# Mutating a nanobody against a cytochrome c domain-containing protein

The target, a cytochrome c domain-containing protein from Pseudoxanthomonas winnipegensis: MVSDRAGVRASAMAPPPSGGGVGAQTPSSSSRSARHRMPGVLAFLLLASPAVGASGQAADTVPFTAQQSAQGARVYAQHCAACHGQQLEGFSGPVLAGPAFYGRDMGVPLHATFQYMARDMPVGRPGSLRREDYAALMALILEKNGYPAGDVTLDYDTALHADAPLYFHRP

The starting binder, a nanobody (VHH): DVQLQASGGGSVQAGGSLRLSCVASQNISRFSLMGWYRQVPGSQRERVALILGSVIDYAGSVEGRFTISRDNAKNSIYLQMNNLKPEDSAVYYCRAVSNRNYWGQGTQVTVSS

The site combines loops and helices. The binder's CDR2 loop lies against the target helix bearing Ala112, Tyr116 and Asp120. Its framework and CDR3 meet the target around Met106, while CDR1 touches target Pro94 and Tyr102.

All structures and binding changes here are computed from modelled interfaces, not measured. Numbering is sequential along each chain, not by an antibody scheme. Each step mutates the best binder so far, the incumbent.

## Step 1: L52R/R95K

Q: Binder Leu52 rests against target Ala112 and Tyr116, and binder Arg95 hydrogen-bonds to the target's Met106 backbone. What does L52R/R95K do?

A: Predicted binding is far weaker, with no reliable pose. Burying a charge at position 52 may be costly.

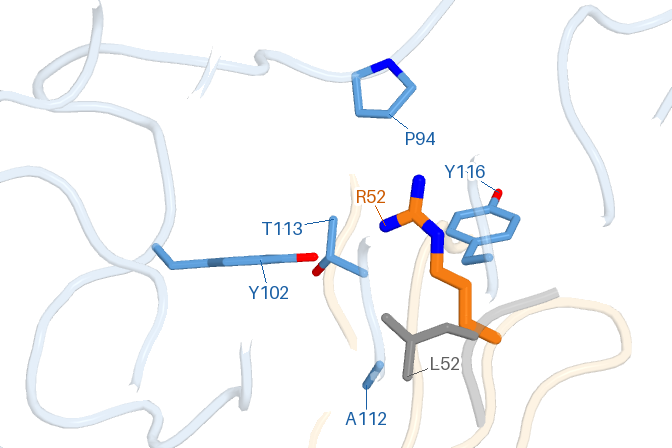
L52R on the earlier pose near target Ala112 and Tyr116, with the old side chain gray, the new orange and target residues blue. Only one of the repeated predictions is pictured each time, with dashes for its possible hydrogen bonds; the text goes by what most predictions agree on, which may be fewer bonds.

## Step 2: G53D/S54G/V55N

Q: Binder Gly53 grazes target Asp120, binder Ser54 hydrogen-bonds to it, and binder Val55 contacts target Gln115, Tyr116 and Arg119. How does G53D/S54G/V55N fare?

A: It ranks far lower, and its placement is uncertain. Losing the serine hydroxyl and adding an acid near target Asp120 could both hurt.

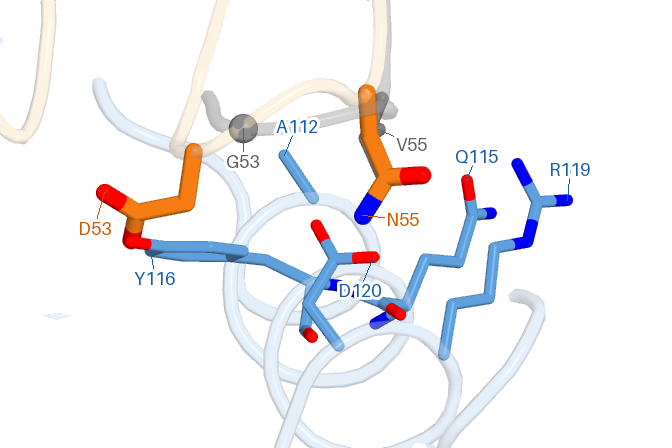
V55N and G53D on the earlier pose, near target Tyr116, Arg119 and Asp120.

## Step 3: S32R/L52E

Q: Binder Ser32 touches target Pro94, and binder Leu52 the helix. What follows from S32R/L52E?

A: Predicted affinity falls sharply, and no clear pose emerges. Both mutations put charges against largely nonpolar surfaces, a likely mismatch.

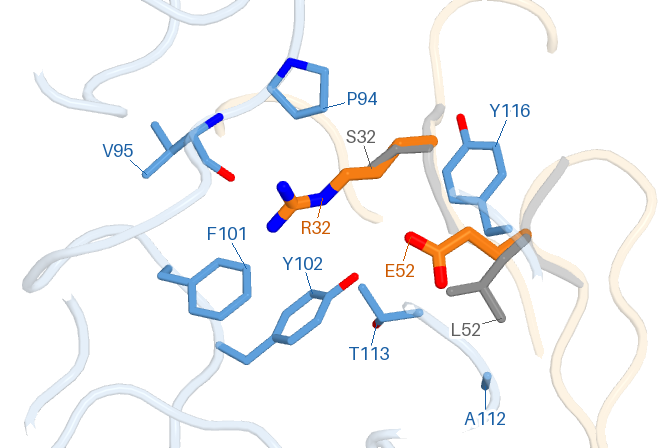
L52E and S32R on the earlier pose, near target Pro94 and Tyr116.

## Step 4: L52Y/R95E/N101Y

Q: Binder Leu52 and Arg95 contact the target's helix and Met106 respectively, while binder Asn101 has no steady partner. What about L52Y/R95E/N101Y?

A: The change is computed to be highly unfavorable. With no dependable pose, crowding at 52 and charge reversal at 95 are only suspects.

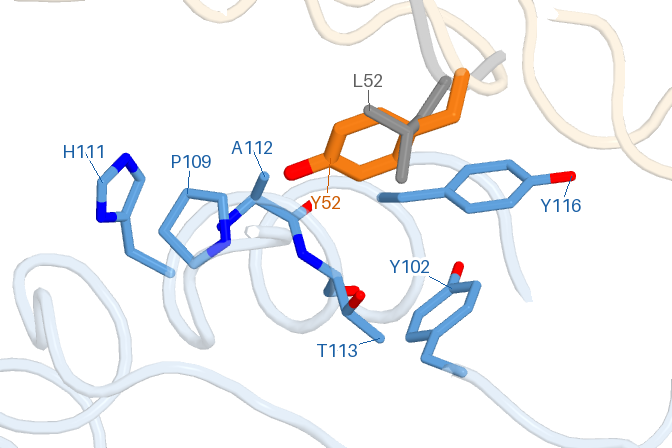
L52Y on the earlier pose, near target Ala112, Thr113 and Tyr116.

## Step 5: G53Y/D57N

Q: Binder Gly53 skims target Tyr116 and Asp120, and binder Asp57 meets target Ala112. Where does G53Y/D57N rank?

A: It ranks far lower, without a trustworthy pose. The loop may need glycine's small size or backbone freedom.

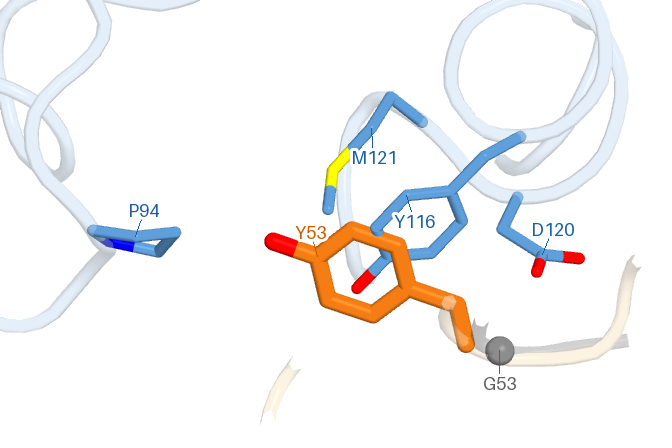
G53Y on the earlier pose, near target Tyr116 and Asp120.

## Step 6: G53F/D57L

Q: What if G53F/D57L makes those same helix-facing residues hydrophobic?

A: Predicted binding is again much weaker and the pose unresolved, consistent with little room at 53, though D57L may contribute.

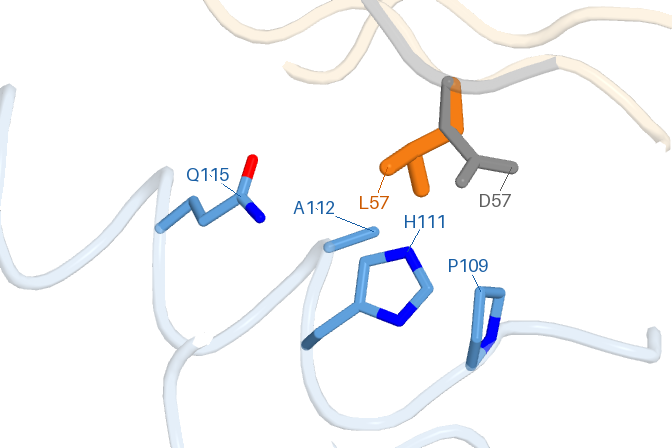
D57L on the earlier pose, near target His111 and Ala112.

## Step 7: I28V/S98F

Q: Neither binder Ile28 in CDR1 nor Ser98 in CDR3 steadily touches the target. What does I28V/S98F do?

A: Predicted affinity rises, and this becomes the incumbent. In a shifted pose, binder Phe98 lies on target Gly93 and Pro94 and forms a backbone-to-backbone hydrogen bond with target Val95. Binder Leu33 also gains target Met106 and Val108. An aromatic ring suits a glycine-proline surface, which plausibly explains the gain, although the mutations are not tested separately.

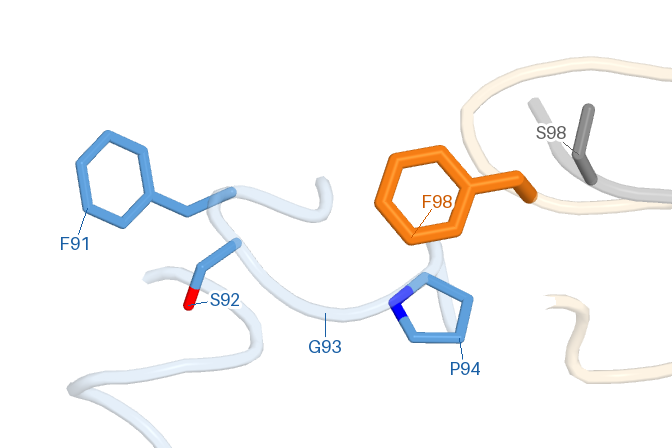
S98F beside target Gly93 and Pro94.

## Step 8: R30Y/L52F

Q: Binder Arg30 brushes target Pro94, and binder Leu52 contacts target Ala112 and Tyr116. How does R30Y/L52F compare?

A: It ranks lower. Binder Tyr30 reaches target Pro16 and binder Phe52 adds target Thr113, but the pose shifts and binder Ser32 leaves target Pro94. The new contacts apparently fail to repay that displacement.

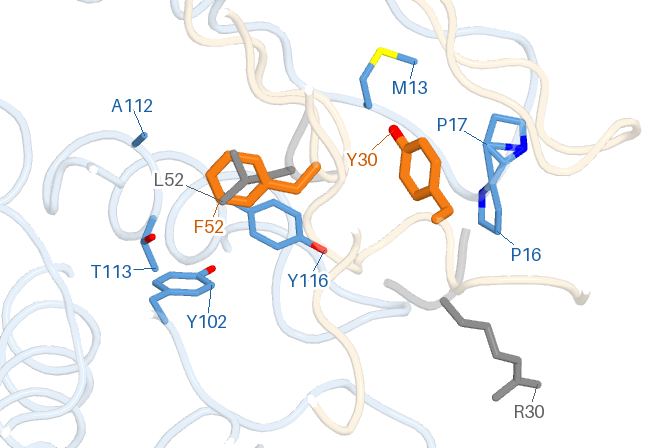
L52F and R30Y near target Pro16 and Tyr116, with the old binder on the new pose.

## Step 9: S32P/L52F

Q: With binder Ser32 on target Pro94 and binder Leu52 on the helix, what does S32P/L52F bring?

A: Predicted binding is far weaker. Both new residues touch more of the target, but binder Leu33 loses target Met106 and Val108, and binder Ser54 loses its backbone hydrogen bond to target Asp120. Added bulk may pry these contacts apart.

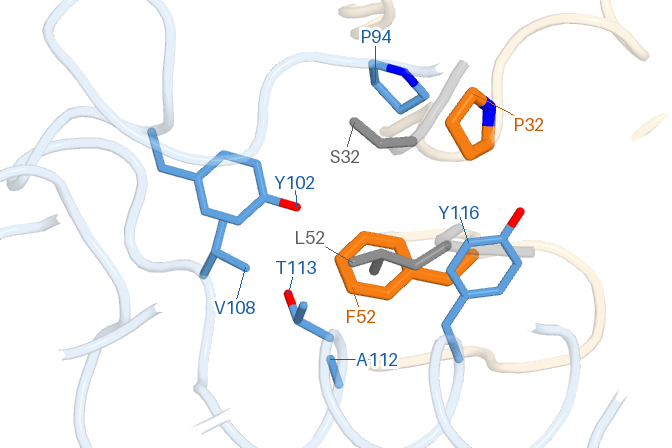
L52F and S32P among target Pro94, Val108 and Tyr116.

## Step 10: S54G/R100W

Q: Binder Ser54 bonds through its backbone to target Asp120, and binder Arg100 grazes target Ala100. How does S54G/R100W fare?

A: Predicted affinity falls steeply. Binder Trp100 settles on target Ala100, but binder Gly54 scarcely reaches the helix. The lost hydrogen bond is a likely cost.

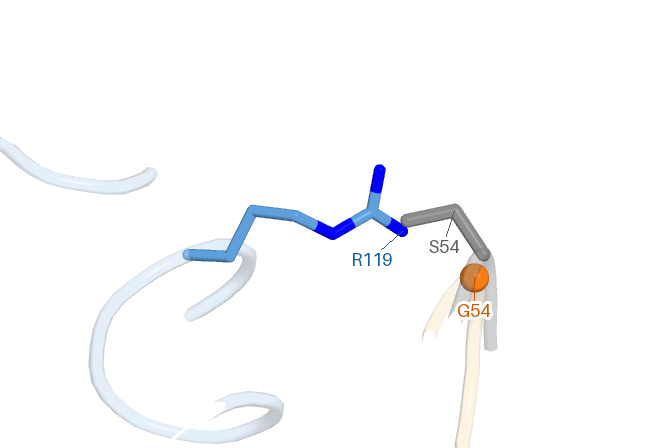
S54G near target Arg119, with the old binder on the new pose.

## Step 11: S32N/M34L/N101S

Q: Binder Ser32 touches target Pro94, binder Met34 lacks a steady partner, and binder Asn101 hydrogen-bonds to the target's Phe101 backbone. What about S32N/M34L/N101S?

A: The combination is computed to be favorable and is carried forward. Binder Asn32 keeps target Pro94, binder Leu34 stays off the interface, and binder Ser101 grazes target Met106. The hydrogen bond to the target's Val95 backbone passes from binder Phe98 to Asn99. The benefit may come indirectly, through the shifted pose.

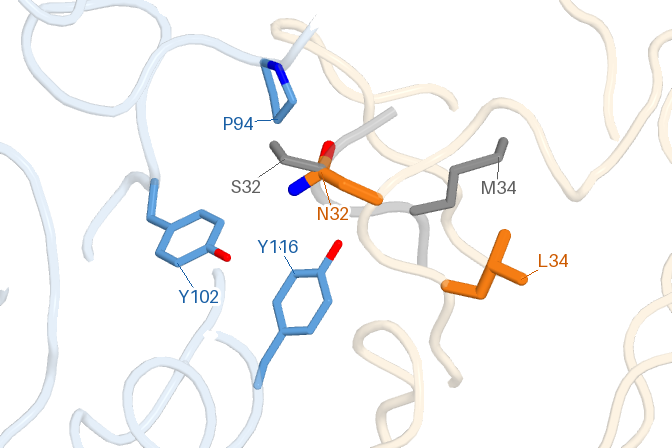
S32N and M34L with target Pro94, Tyr102 and Tyr116.

## Step 12: G53M/V55W/R95N

Q: Binder Gly53 and Val55 face the helix, while binder Arg95 touches target Met106 and now forms a salt bridge with target Asp105. Where does G53M/V55W/R95N rank?

A: It ranks far lower and docks differently. Binder Met53 meets target Tyr116, binder Trp55 moves to target Val108, Pro109 and Ala112, and binder Asn95 has no steady contact. Crowding and the missing salt bridge probably both matter.

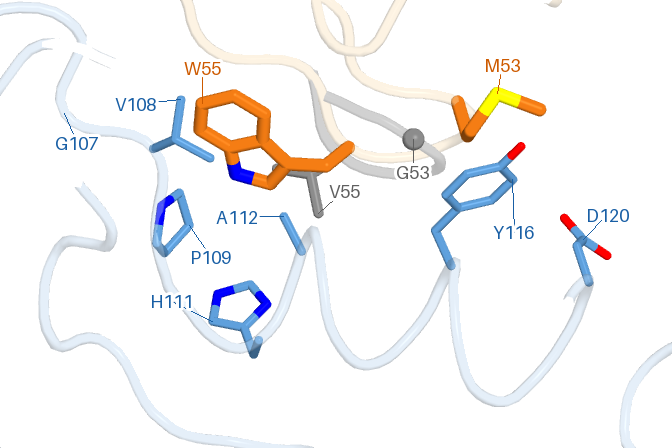
V55W and G53M near target Pro109 and Tyr116, with the old binder on the new pose.

## Step 13: L33A/R95K

Q: Binder Leu33 contacts target Tyr102 and Met106, and binder Arg95 pairs with target Asp105. What follows from L33A/R95K?

A: Predicted binding is much weaker. Binder Ala33 hardly reaches target Met106, while binder Lys95 touches it but lacks the salt bridge. Alanine may be too small, and positive charge alone may not replace arginine.

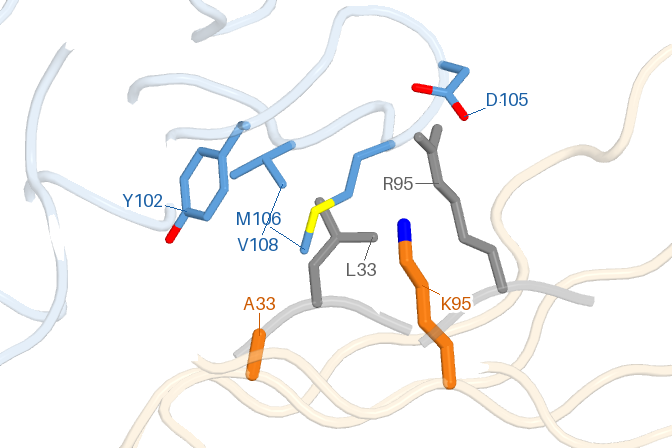
L33A and R95K around target Asp105 and Met106.

## Step 14: L50Y/V55L/V97I

Q: Binder Leu50, Val55 and Val97 touch the target's Val108, helix and Met106 respectively. What does L50Y/V55L/V97I do?

A: It is computed to be very unfavorable, with no reliable pose. All three side chains grow, perhaps overfilling snug spaces.

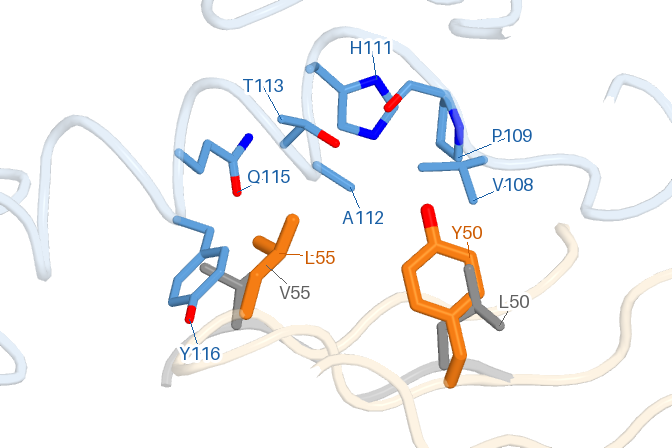
V55L and L50Y on the earlier pose, near target Val108 and Tyr116.

## Step 15: L33F/R100N

Q: Binder Leu33 lies against target Tyr102 and Met106, while binder Arg100 has no steady contact. How does L33F/R100N compare?

A: Predicted binding is stronger, making this the incumbent. The pose shifts, binder Phe33 covers target Met106 and Val108, and binder Val55 adds target Ala112. The ring plausibly fills this nonpolar patch better, though binder Asn100, still without a partner, could help indirectly.

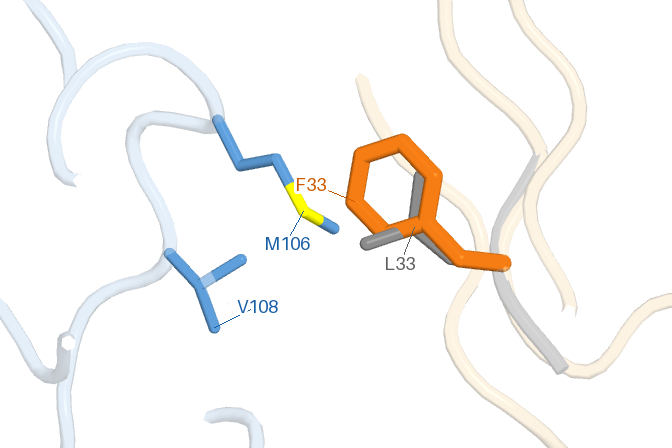
L33F near target Met106 and Val108, with the old binder on the new pose.

## Step 16: G53L/V55L/D57W

Q: Binder Gly53 and Val55 face the helix, and binder Asp57 now hydrogen-bonds to target His111. What does G53L/V55L/D57W bring?

A: Predicted affinity falls greatly, leaving the pose uncertain. CDR2 may have no room for this much bulk.

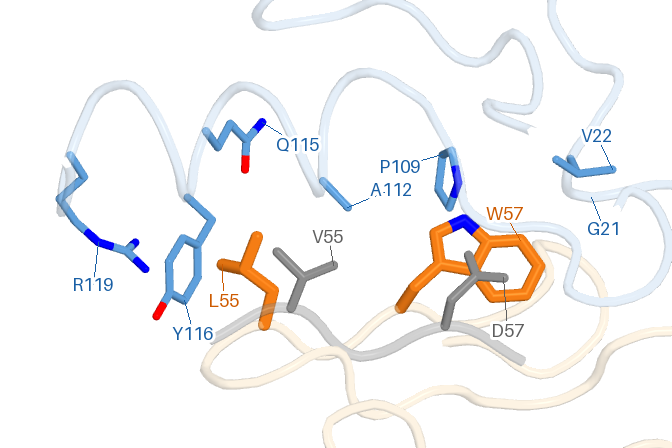
D57W and V55L with target Ala112, Gln115 and Tyr116.

## Step 17: L52V/F98N

Q: Binder Leu52 contacts target Ala112, Thr113 and Tyr116, and binder Phe98 covers target Gly93 and Pro94. How does L52V/F98N fare?

A: It ranks far lower. In a different pose, binder Val52 misses target Thr113, and binder Asn98 merely brushes target Ala100. Lost packing at both patches is the likely cause.

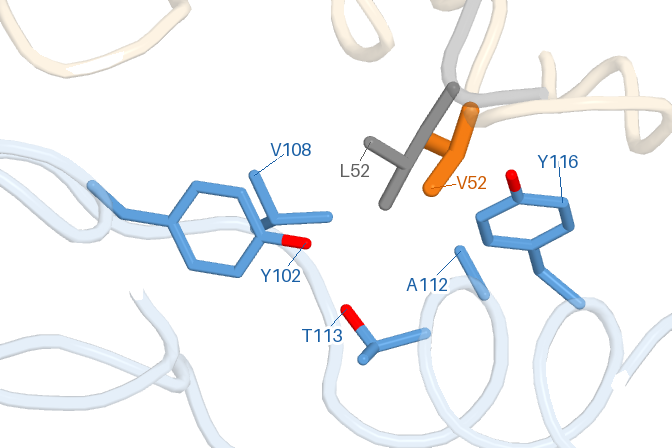
L52V beside target Ala112, Thr113 and Tyr116.

## Step 18: L52M/S54Y/V97I

Q: Binder Leu52 sits on the helix, binder Ser54 hydrogen-bonds to target Asp120, and binder Val97 touches target Met106. What about L52M/S54Y/V97I?

A: Predicted binding is far weaker. The pose changes, with binder Met52 and Ile97 reaching target Tyr102. Binder Tyr54 leans on target Arg119 and Asp120 without the hydrogen bonds, probably a poor trade.

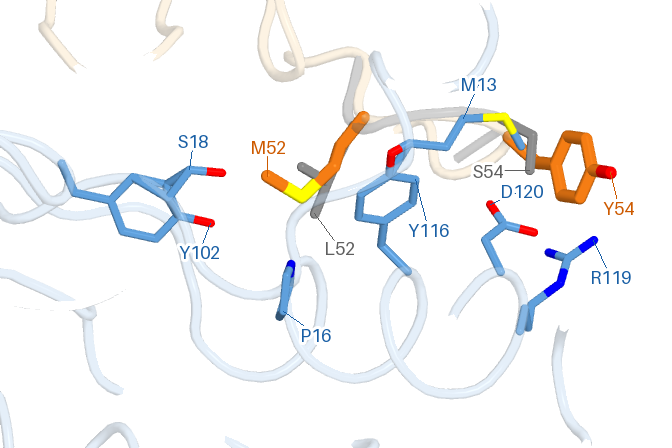
L52M and S54Y near target Tyr116 and Asp120, with the old binder on the new pose.

## The final design and what this target wants

The best design comes from step 15 and ranks far higher than the start, with a confidently predicted interface. It carries I28V/S32N/L33F/M34L/S98F/R100N/N101S.

Final sequence: DVQLQASGGGSVQAGGSLRLSCVASQNVSRFNFLGWYRQVPGSQRERVALILGSVIDYAGSVEGRFTISRDNAKNSIYLQMNNLKPEDSAVYYCRAVFNNSYWGQGTQVTVSS

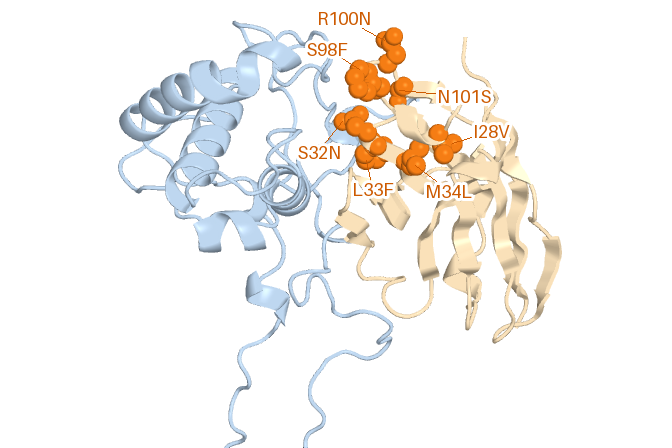
The final complex, with the target pale blue, the binder pale orange and mutated side chains as orange spheres.

Because mutations come in groups, preferences at single positions are inferences. Against the target helix, the predictions favor the original CDR2: binder Leu52 and Val55 for moderately sized nonpolar packing, Gly53 for compactness, and Ser54 and Asp57 for hydrogen bonds to target Asp120 and His111 respectively.

Around target Met106, they favor a hydrophobic cluster of binder Phe33, Tyr37 and Val97, with binder Arg95 pairing with target Asp105 and framework Tyr37 and Arg47 bonding to the target backbone. At the target's Gly93 to Val95 loop, they favor an aromatic ring at binder position 98 and a hydrogen-bonding side chain at 99.

The predictions argue against charge or altered shape at binder position 52, added bulk at 53 and 55, replacing Ser54 or Arg95, and shrinking 33 or 98.